# Tuning a minibinder against a DUF2284 domain-containing protein

The target is a DUF2284 domain-containing protein from unclassified Candidatus Bathyarchaeota.

Target sequence: MKKSEKLNMLCRLAVELGAEEAKILTTDKIIVRNWVVWKCRFGCEYYGKSLSCPPFTPTPEETRKLLREYNYALIFRVKAPREIGRITVELEREAFLQGYYSAFAFSGGRCKLCKKCNVEKGVCLKPREMRPSMESCGIDVFATAKNAGFEINVLRSADTNYYKIGLLLIE

Starting binder: GDDFLELADPEAAELFRELFAAQGDPEKLDELREKFAQLPNPFYRRMYYLVVEENPNLSQEEFVKLLKALKEAAEDGDFQQLYW

Here is the predicted structure of the unmutated complex.
Amino acid sequence: MKKSEKLNMLCRLAVELGAEEAKILTTDKIIVRNWVVWKCRFGCEYYGKSLSCPPFTPTPEETRKLLREYNYALIFRVKAPREIGRITVELEREAFLQGYYSAFAFSGGRCKLCKKCNVEKGVCLKPREMRPSMESCGIDVFATAKNAGFEINVLRSADTNYYKIGLLLIE
Amino acid sequence: GDDFLELADPEAAELFRELFAAQGDPEKLDELREKFAQLPNPFYRRMYYLVVEENPNLSQEEFVKLLKALKEAAEDGDFQQLYW
């Protein structure tokens, strides 16, 4: 099977799992910025309150280093925000089973798997199911989604749809 | 049904019902401004401003859609989609 056909099959799988839309993205289109984590530290009430949030997540520099190991990613948009965690983990698992052994996924928003995150002990109780969001790792979600041709906007009006964006690093 | 807003805080839920009903009434909106400012969660103040300044005269469906999206973004820590 050609590489493009295998990558497109993963996009179809994302939609079958519940994503509204999925596209292949080259990793040079994934935008990492230091200011993203600064907004977490100085603008998000969950900073230091979840293992899926800074300062427990990779830094922007660690994320940049990770991205250099990849060439292709799958970006997807979810209209049902509560489903993004499940879709993310199932996509990563299926990519691994299809031979992409280094596949790694980013979710959207903070992890809500446990009623109380085990942040005080510093040990995630559900490490196979937890994936950090793009933004918690320094990825600029707006710029990255825009590079992929996804519409995503600040929630200013009733006409604005609230989407979650997920990302799977493939190879 | 009567699930206008599914909030854990009954005081906030009642204030959102009052905000929806006060659309088009500047005096009632001004009275509500202080009540929203007293709520401990700053997200609720943001909703007040969005209705008063940027989204006047929302239908019930539009109001609920906007509030649900903002609430979920705030609970998820999705600061890029929250206008600040």

Every structure here is computed, and every verdict on binding comes from a prediction of the interface rather than a measurement.

## Round 1: Ala74Ser + Asp76Lys

Both changes fall in the binder's fifth helix. Ala74 only grazes the target's Tyr46, while Asp76 forms salt bridges with target Lys112 and Lys164 and hydrogen bonds with Tyr162 and the Arg110 backbone.

In the prediction, this variant looks like a far worse binder than the starting design. It has no reliable pose, plausibly because a positive charge now faces two target lysines.

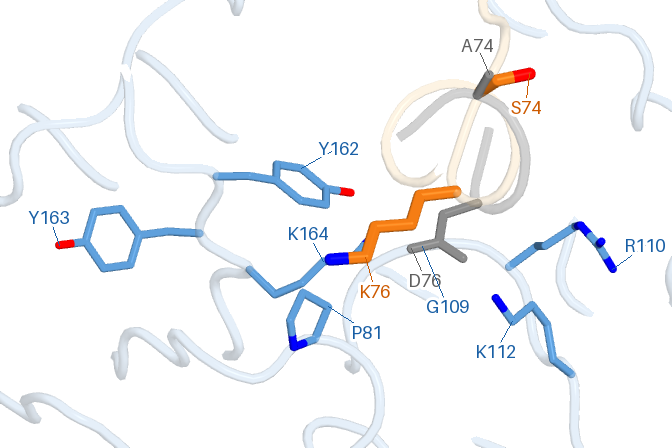
Ala74Ser + Asp76Lys laid onto the earlier pose near target Arg110, Lys112 and Lys164, with old side chains gray, new ones orange and target residues blue. Dashes in these pictures mark polar contacts in a single prediction; a bond that most other predictions lack is treated as absent in the text.

## Round 2: Phe79Trp + Tyr83Pro

In the binder's tail loop, Phe79 rests against target Val36, Lys39, Cys40 and Glu135, and Tyr83 against Val154 and Arg156.

This variant is expected to bind the target far better, and both changes carry forward. Tryptophan gives up Glu135 but reaches target Trp35 and Cys44, while proline keeps Val154. The larger ring may fill its patch better and proline may stiffen the tail, though neither change is tested alone.

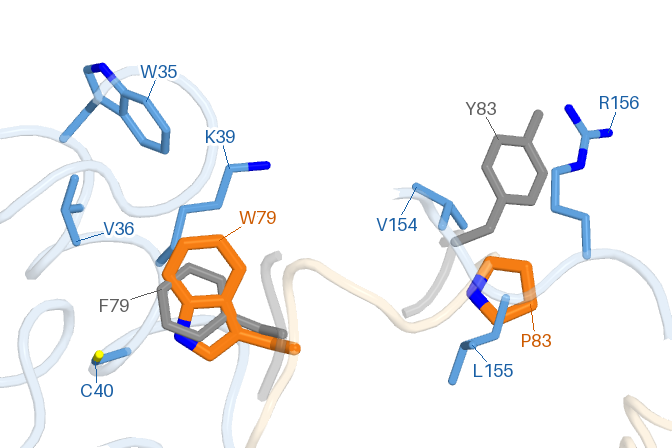
Phe79Trp + Tyr83Pro beside target Trp35, Val36, Lys39, Cys40 and Val154.

## Round 3: Glu54Asn + Ala73Met

Glu54, in the binder's fourth helix, pairs with the charge of target Arg156. Ala73, in the fifth, sits against target Tyr162.

The pair is predicted to be very detrimental to binding, compared with the best design so far. Asparagine reduces the salt bridge to a hydrogen bond. Methionine reaches target Leu155, but binder Glu72 and Asp76 lose contacts with target Tyr162, which suggests crowding.

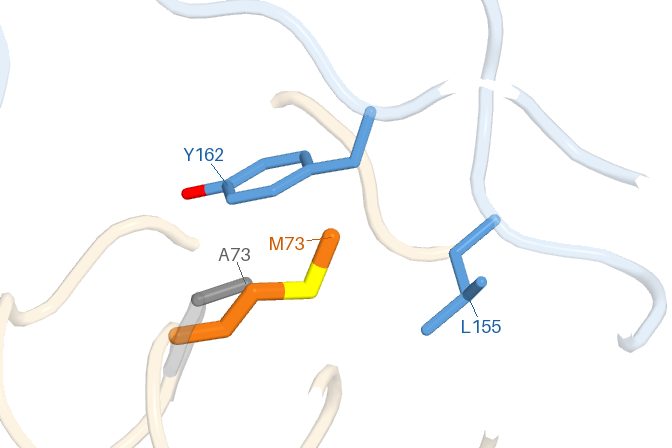
Ala73Met beside target Leu155 and Tyr162.

## Round 4: Leu66Ser + Asp76Glu

Leu66, on the binder's fifth helix, lies across target Leu155, Arg156 and Ser157, while Asp76 holds the two target lysines.

As modelled, these changes leave the binder gripping far less tightly, and no dependable pose emerges. Glutamate keeps the charge, so its extra length may fit poorly, or serine may remove too much hydrophobic surface.

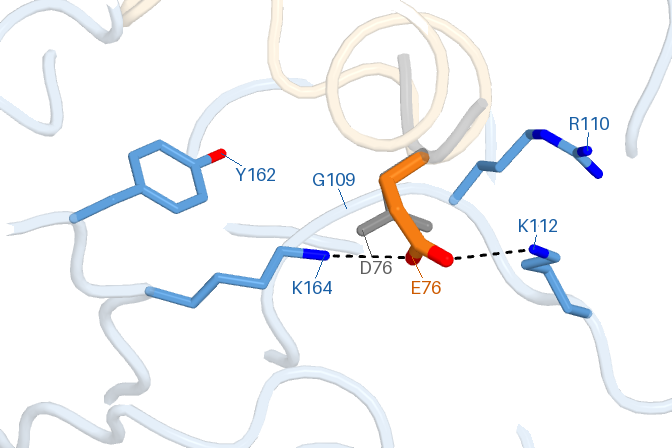
Asp76Glu with target Arg110, Lys112, Tyr162 and Lys164.

## Round 5: Leu70Ile + Leu82Ser

Leu70, in the binder's fifth helix, leans on target Leu155. Leu82, in the tail, only brushes target Val154.

The modelled variant looks neither better nor worse than the best design so far, and is not kept. Isoleucine still meets Leu155 and serine still skims Val154. Apparently position 70 accepts another branched hydrophobic residue, and the leucine at 82 adds little.

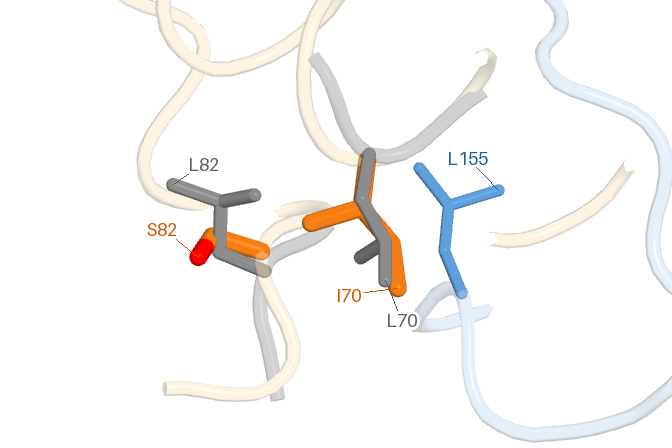
Leu70Ile + Leu82Ser with target Leu155.

## Round 6: Gln80Arg + Pro83Val

In the binder's tail, Gln80 nestles against target Val141 and Phe142, and Pro83 against Val154.

The variant is expected to bind the target far worse. Arginine keeps only Phe142, valine makes just glancing contacts, and binder Trp79 loses target Cys44. A long charged side chain, a freer backbone or both may unsettle the tail.

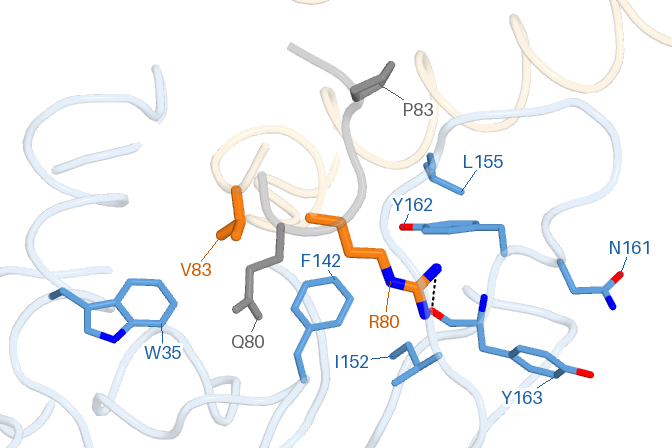
Gln80Arg + Pro83Val near target Trp35, Phe142, Ile152 and Leu155.

## Round 7: Leu66Asn + Gln81Trp

Binder Leu66 covers the target from Leu155 to Ser157. Gln81, in the tail, tucks among target Phe142, Ile152, Leu155 and Tyr162, and hydrogen bonds to the backbones of Leu155 and Tyr163.

Applied to this binder, the changes are predicted to harm binding severely. Tryptophan reaches target Glu135 and Val141 but loses the Tyr163 bond, while asparagine leaves Leu155 and bonds to the target's Ala158 backbone. The new contacts seem a poor exchange for the original fit.

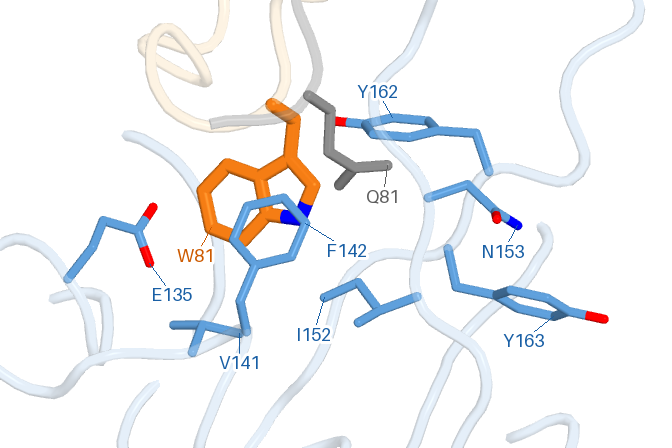
Gln81Trp among target Glu135, Val141, Phe142, Ile152 and Tyr162.

## Round 8: Gly1Ser + Trp79His

Gly1, at the binder's start, has no lasting contact with the target. Trp79 spans target Trp35, Val36, Lys39, Cys40 and Cys44.

This pair leaves predicted binding about as tight, and it is not carried forward. Histidine touches only Lys39 and Cys40, but binder Gln80 regains hydrogen bonds to target Asp140 and Val141, which may compensate. That a smaller ring suffices hints that proline mattered in round 2.

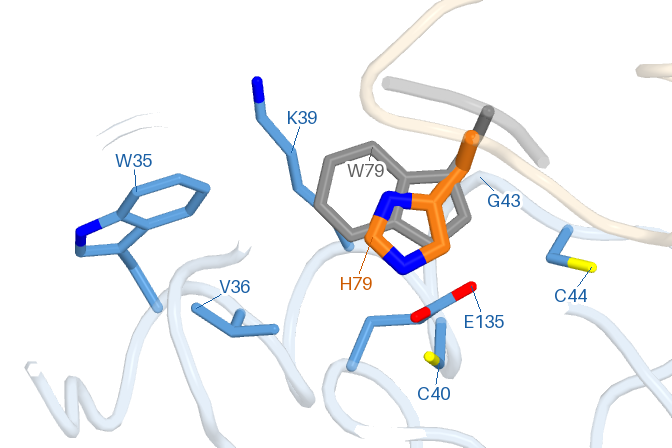
Trp79His beside target Trp35, Val36, Lys39, Cys40 and Cys44.

## Round 9: Ala74Phe + Pro83Tyr

Binder Ala74 is just within reach of target Tyr46. Pro83, which rests on target Val154, returns to its starting tyrosine.

The computed variant looks like a worse binder than the best design so far. Phenylalanine meets target Glu45, and tyrosine hydrogen bonds to target Lys39 instead of resting on Val154. Losing proline's rigidity may outweigh these additions, though bulk at 74 could also cost something.

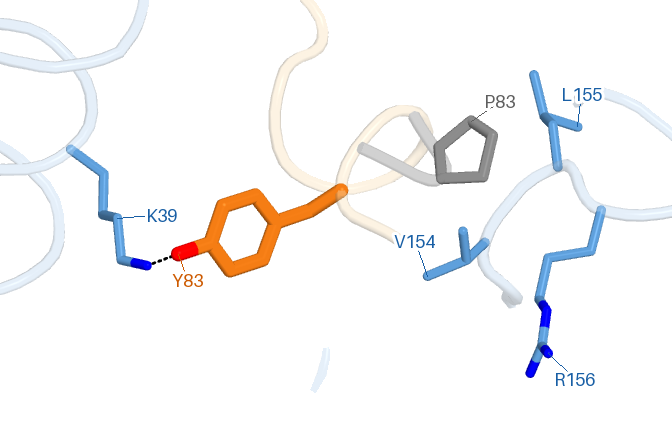
Pro83Tyr with target Lys39, Val154, Leu155 and Arg156.

## Round 10: Leu66Ala + Glu72Ala

Two side chains on the binder's fifth helix are trimmed: Leu66, over target Leu155 to Ser157, and Glu72, against target Pro81 and Tyr162.

The variant is expected to bind far worse. Ala66 merely grazes target Ala158, and Ala72 keeps Tyr162 but loses Pro81. Lost packing is the likely cause, since a methyl group covers much less surface.

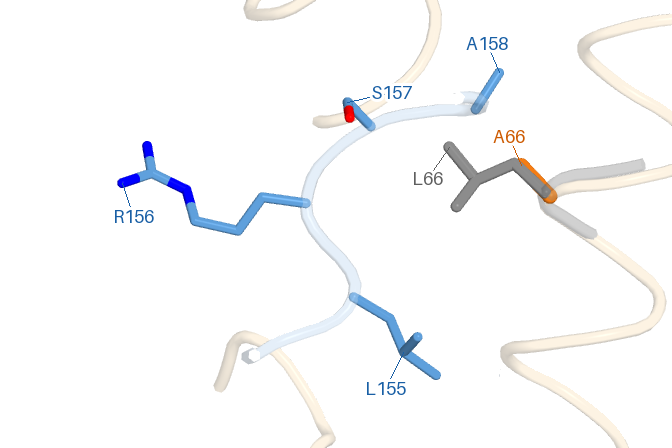
Leu66Ala beside target Leu155, Arg156, Ser157 and Ala158.

## Round 11: Leu58Pro + Asp76Val

Leu58, in the loop before the binder's fifth helix, hardly reaches target Ala158. Asp76 bridges target Lys112 and Lys164.

Together the changes are predicted to be highly detrimental, leaving no trustworthy pose. Valine cannot form salt bridges, which could explain the drop, although proline might also distort the loop.

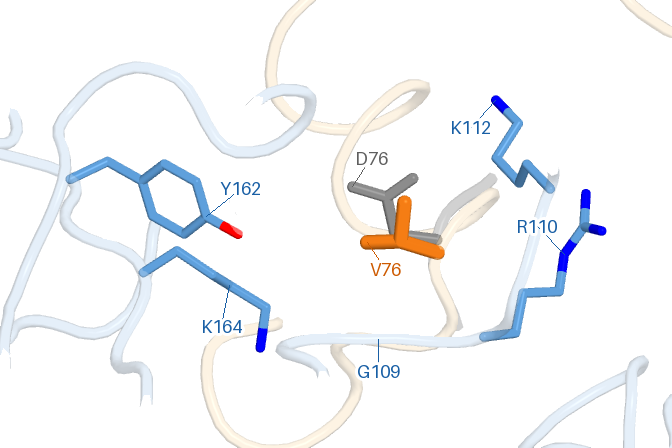
Asp76Val with target Arg110, Lys112, Tyr162 and Lys164.

## Round 12: Ala73Val + Glu75Asn

On the binder's fifth helix, Ala73 touches target Tyr162, and Glu75 uses its backbone to hydrogen bond with target Tyr46 and Arg110.

These changes are computed to leave the binder holding less tightly. Asparagine bonds to both partners and valine stays on Tyr162, yet binder Glu72 and Asp76 lose contacts with that ring. The same losses accompany methionine at 73, suggesting there is little spare room.

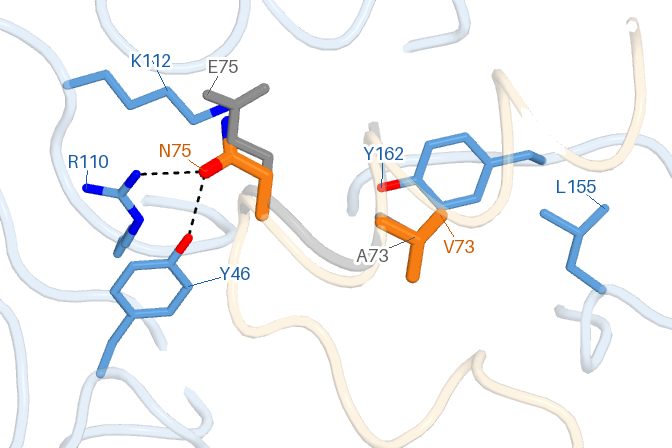
Ala73Val + Glu75Asn near target Tyr46, Arg110 and Tyr162.

## Round 13: Asn55Gln + Ala69Phe

Asn55, in a binder loop, hydrogen bonds to the backbone of target Arg156. Ala69, in the fifth helix, lightly touches target Leu155 and Tyr162.

As modelled, the variant looks like a weaker binder than the best design so far. Glutamine preserves the bond, and phenylalanine spreads over target Leu155, Ser157, Ala158, Thr160 and Tyr162. However, binder Glu62, Leu66 and Glu72 all lose contacts, so the ring may be nudging the helix away.

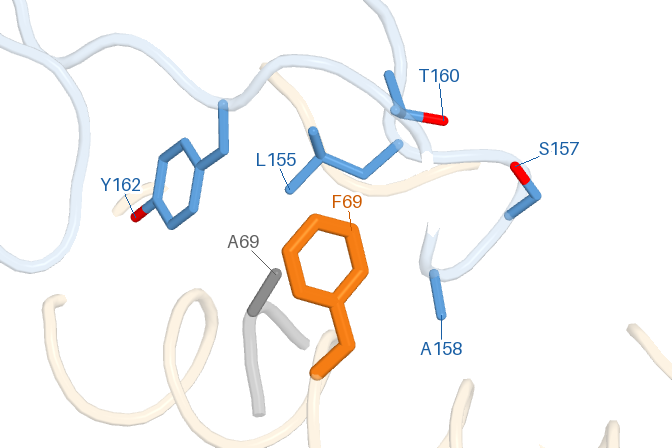
Ala69Phe against target Leu155, Ser157, Ala158, Thr160 and Tyr162.

## Round 14: Leu58Val + Pro83Ile

Both positions lie in binder loops, with Leu58 skimming target Ala158 and Pro83 seated on target Val154.

This variant is expected to bind the target less well. Valine remains peripheral, while isoleucine only brushes Val154. A hydrophobic side chain at 83 may be no substitute for proline's constrained backbone.

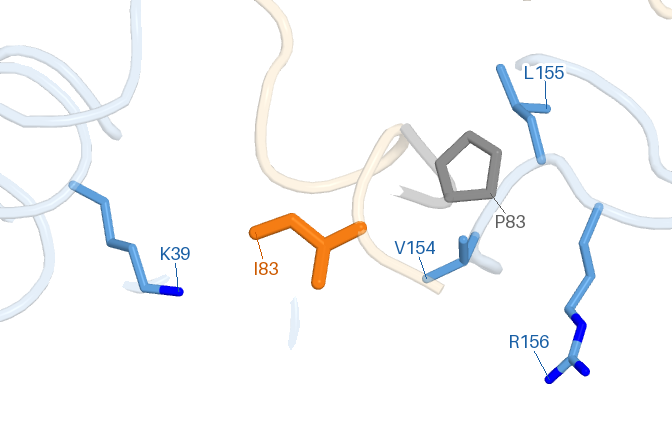
Pro83Ile with target Lys39, Val154, Leu155 and Arg156.

## Round 15: Leu50Asp + Leu66Phe

Leu50, in the binder's fourth helix, sits at the edge of target Arg156, which binder Leu66 touches along with Leu155 and Ser157.

The combination is predicted to be detrimental to binding. Phenylalanine adds target Ala158, but aspartate finds no steady partner, and binder Glu54 and Asn55 lose their bonds to target Arg156. Either the added charge or the larger ring could be disturbing that network.

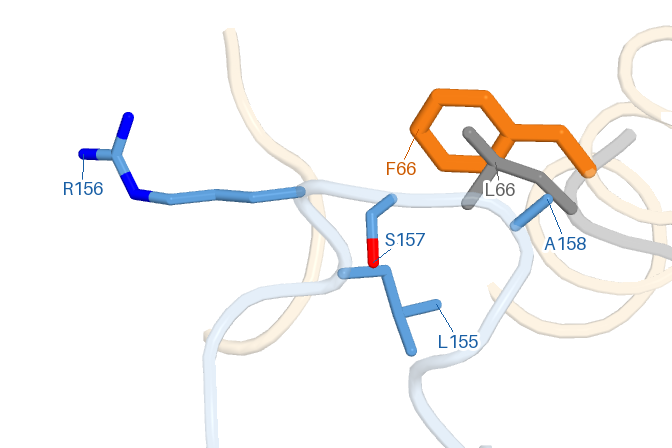
Leu66Phe beside target Leu155, Arg156, Ser157 and Ala158.

## Round 16: Ala74Tyr + Pro83Ile

Binder Ala74 makes only faint contact with target Tyr46, while Pro83 sits on target Val154.

As computed, the changes leave the binder attached less tightly. Tyrosine hydrogen bonds to target Glu45, but isoleucine again scarcely meets Val154. As in round 9, reaching Glu45 does not appear to offset losing proline.

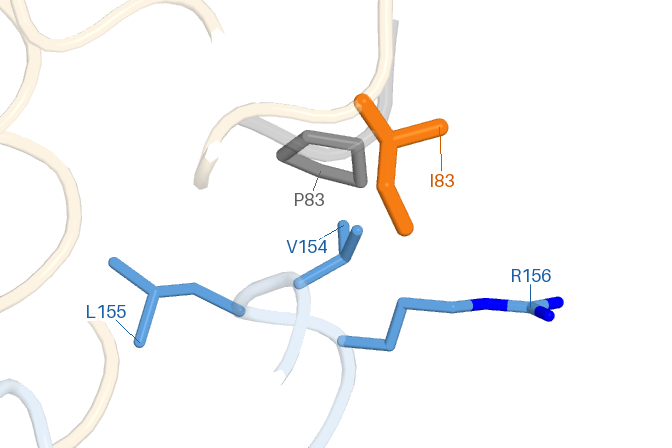
Pro83Ile near target Val154, Leu155 and Arg156.

## Round 17: Gln81Ile + Leu82Gly

In the binder's tail, Gln81 fits among target Phe142, Ile152, Leu155 and Tyr162 and bonds to the target backbone. Leu82 grazes target Val154.

The predicted variant looks like a far worse binder than the best design so far. Isoleucine retains only packing against Leu155, and the hydrogen bonds at 81 vanish. The tail seems to lose an anchor, and flexible glycine may loosen it further.

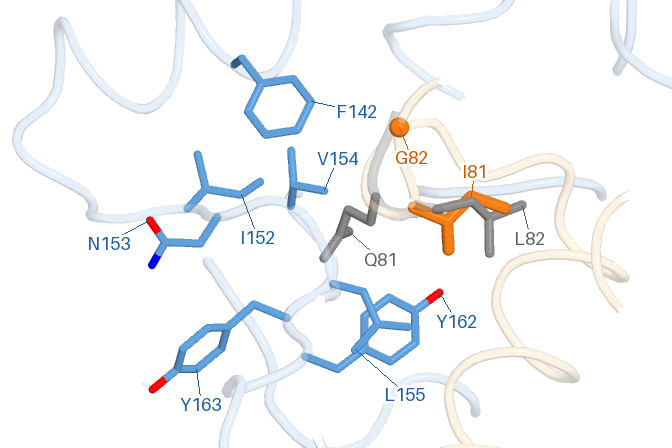
Gln81Ile + Leu82Gly among target Phe142, Ile152, Leu155, Tyr162 and Tyr163.

## Round 18: Glu31Ala + Leu70Val

Glu31, in the binder's third helix, makes no persistent contact with the target. Leu70 presses on target Leu155.

This variant is predicted to bind the target better, and both changes are kept. Valine still meets Leu155, binder Leu66 lets go of it, and binder Pro83 shifts from target Val154 to Leu155 and Arg156. Ala31 stays off the interface. The contacts do not clearly explain the gain: valine might let the helix settle, or alanine might stabilize the fold.

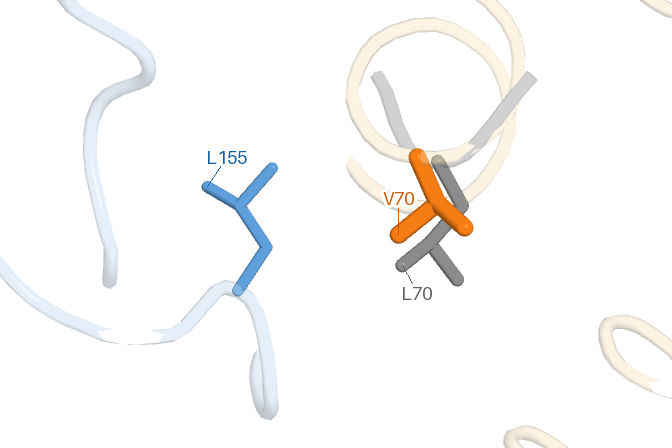
Leu70Val beside target Leu155.

## The final design: Glu31Ala + Leu70Val + Phe79Trp + Tyr83Pro

The best design overall comes from round 18 and is predicted to bind far better than the start, with a confidently modelled interface.

Final binder: GDDFLELADPEAAELFRELFAAQGDPEKLDALREKFAQLPNPFYRRMYYLVVEENPNLSQEEFVKLLKAVKEAAEDGDWQQLPW

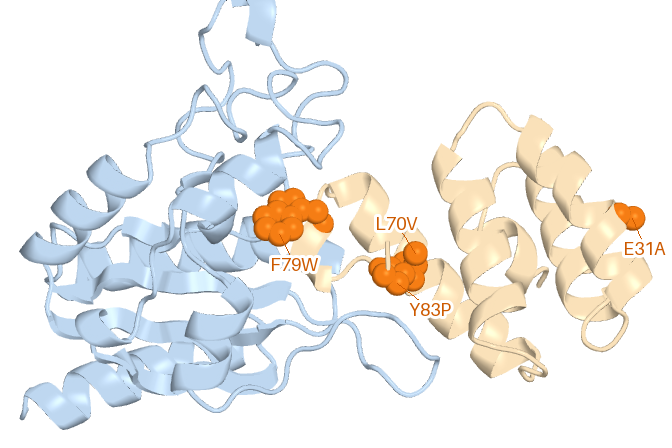
The final complex, with the target pale blue, the binder pale orange and side chains that differ from the start as orange spheres.

## What this target wants

The predictions favor an interface carried by the binder's fifth helix and tail, although paired changes make each position's role an inference. They favor aspartate at 76, facing target Lys112 and Lys164, and glutamine at 81, which combines packing with hydrogen bonds to the target backbone.

Along the helix, they prefer leucine at 66, a branched hydrophobic residue such as valine at 70 against target Leu155, and small alanines at 69 and 73 by target Tyr162. Binder Glu72 by target Pro81, and Glu54 opposite target Arg156, also seem worth keeping. In the tail, they favor an aromatic ring at 79 against target Lys39 and Cys40, glutamine at 80 and proline at 83.

The predictions disfavor variants that replace Asp76, Gln81 or Pro83, make position 66 small or polar, or add bulk at 69, 73 or 74, even when the larger side chain gains contacts of its own.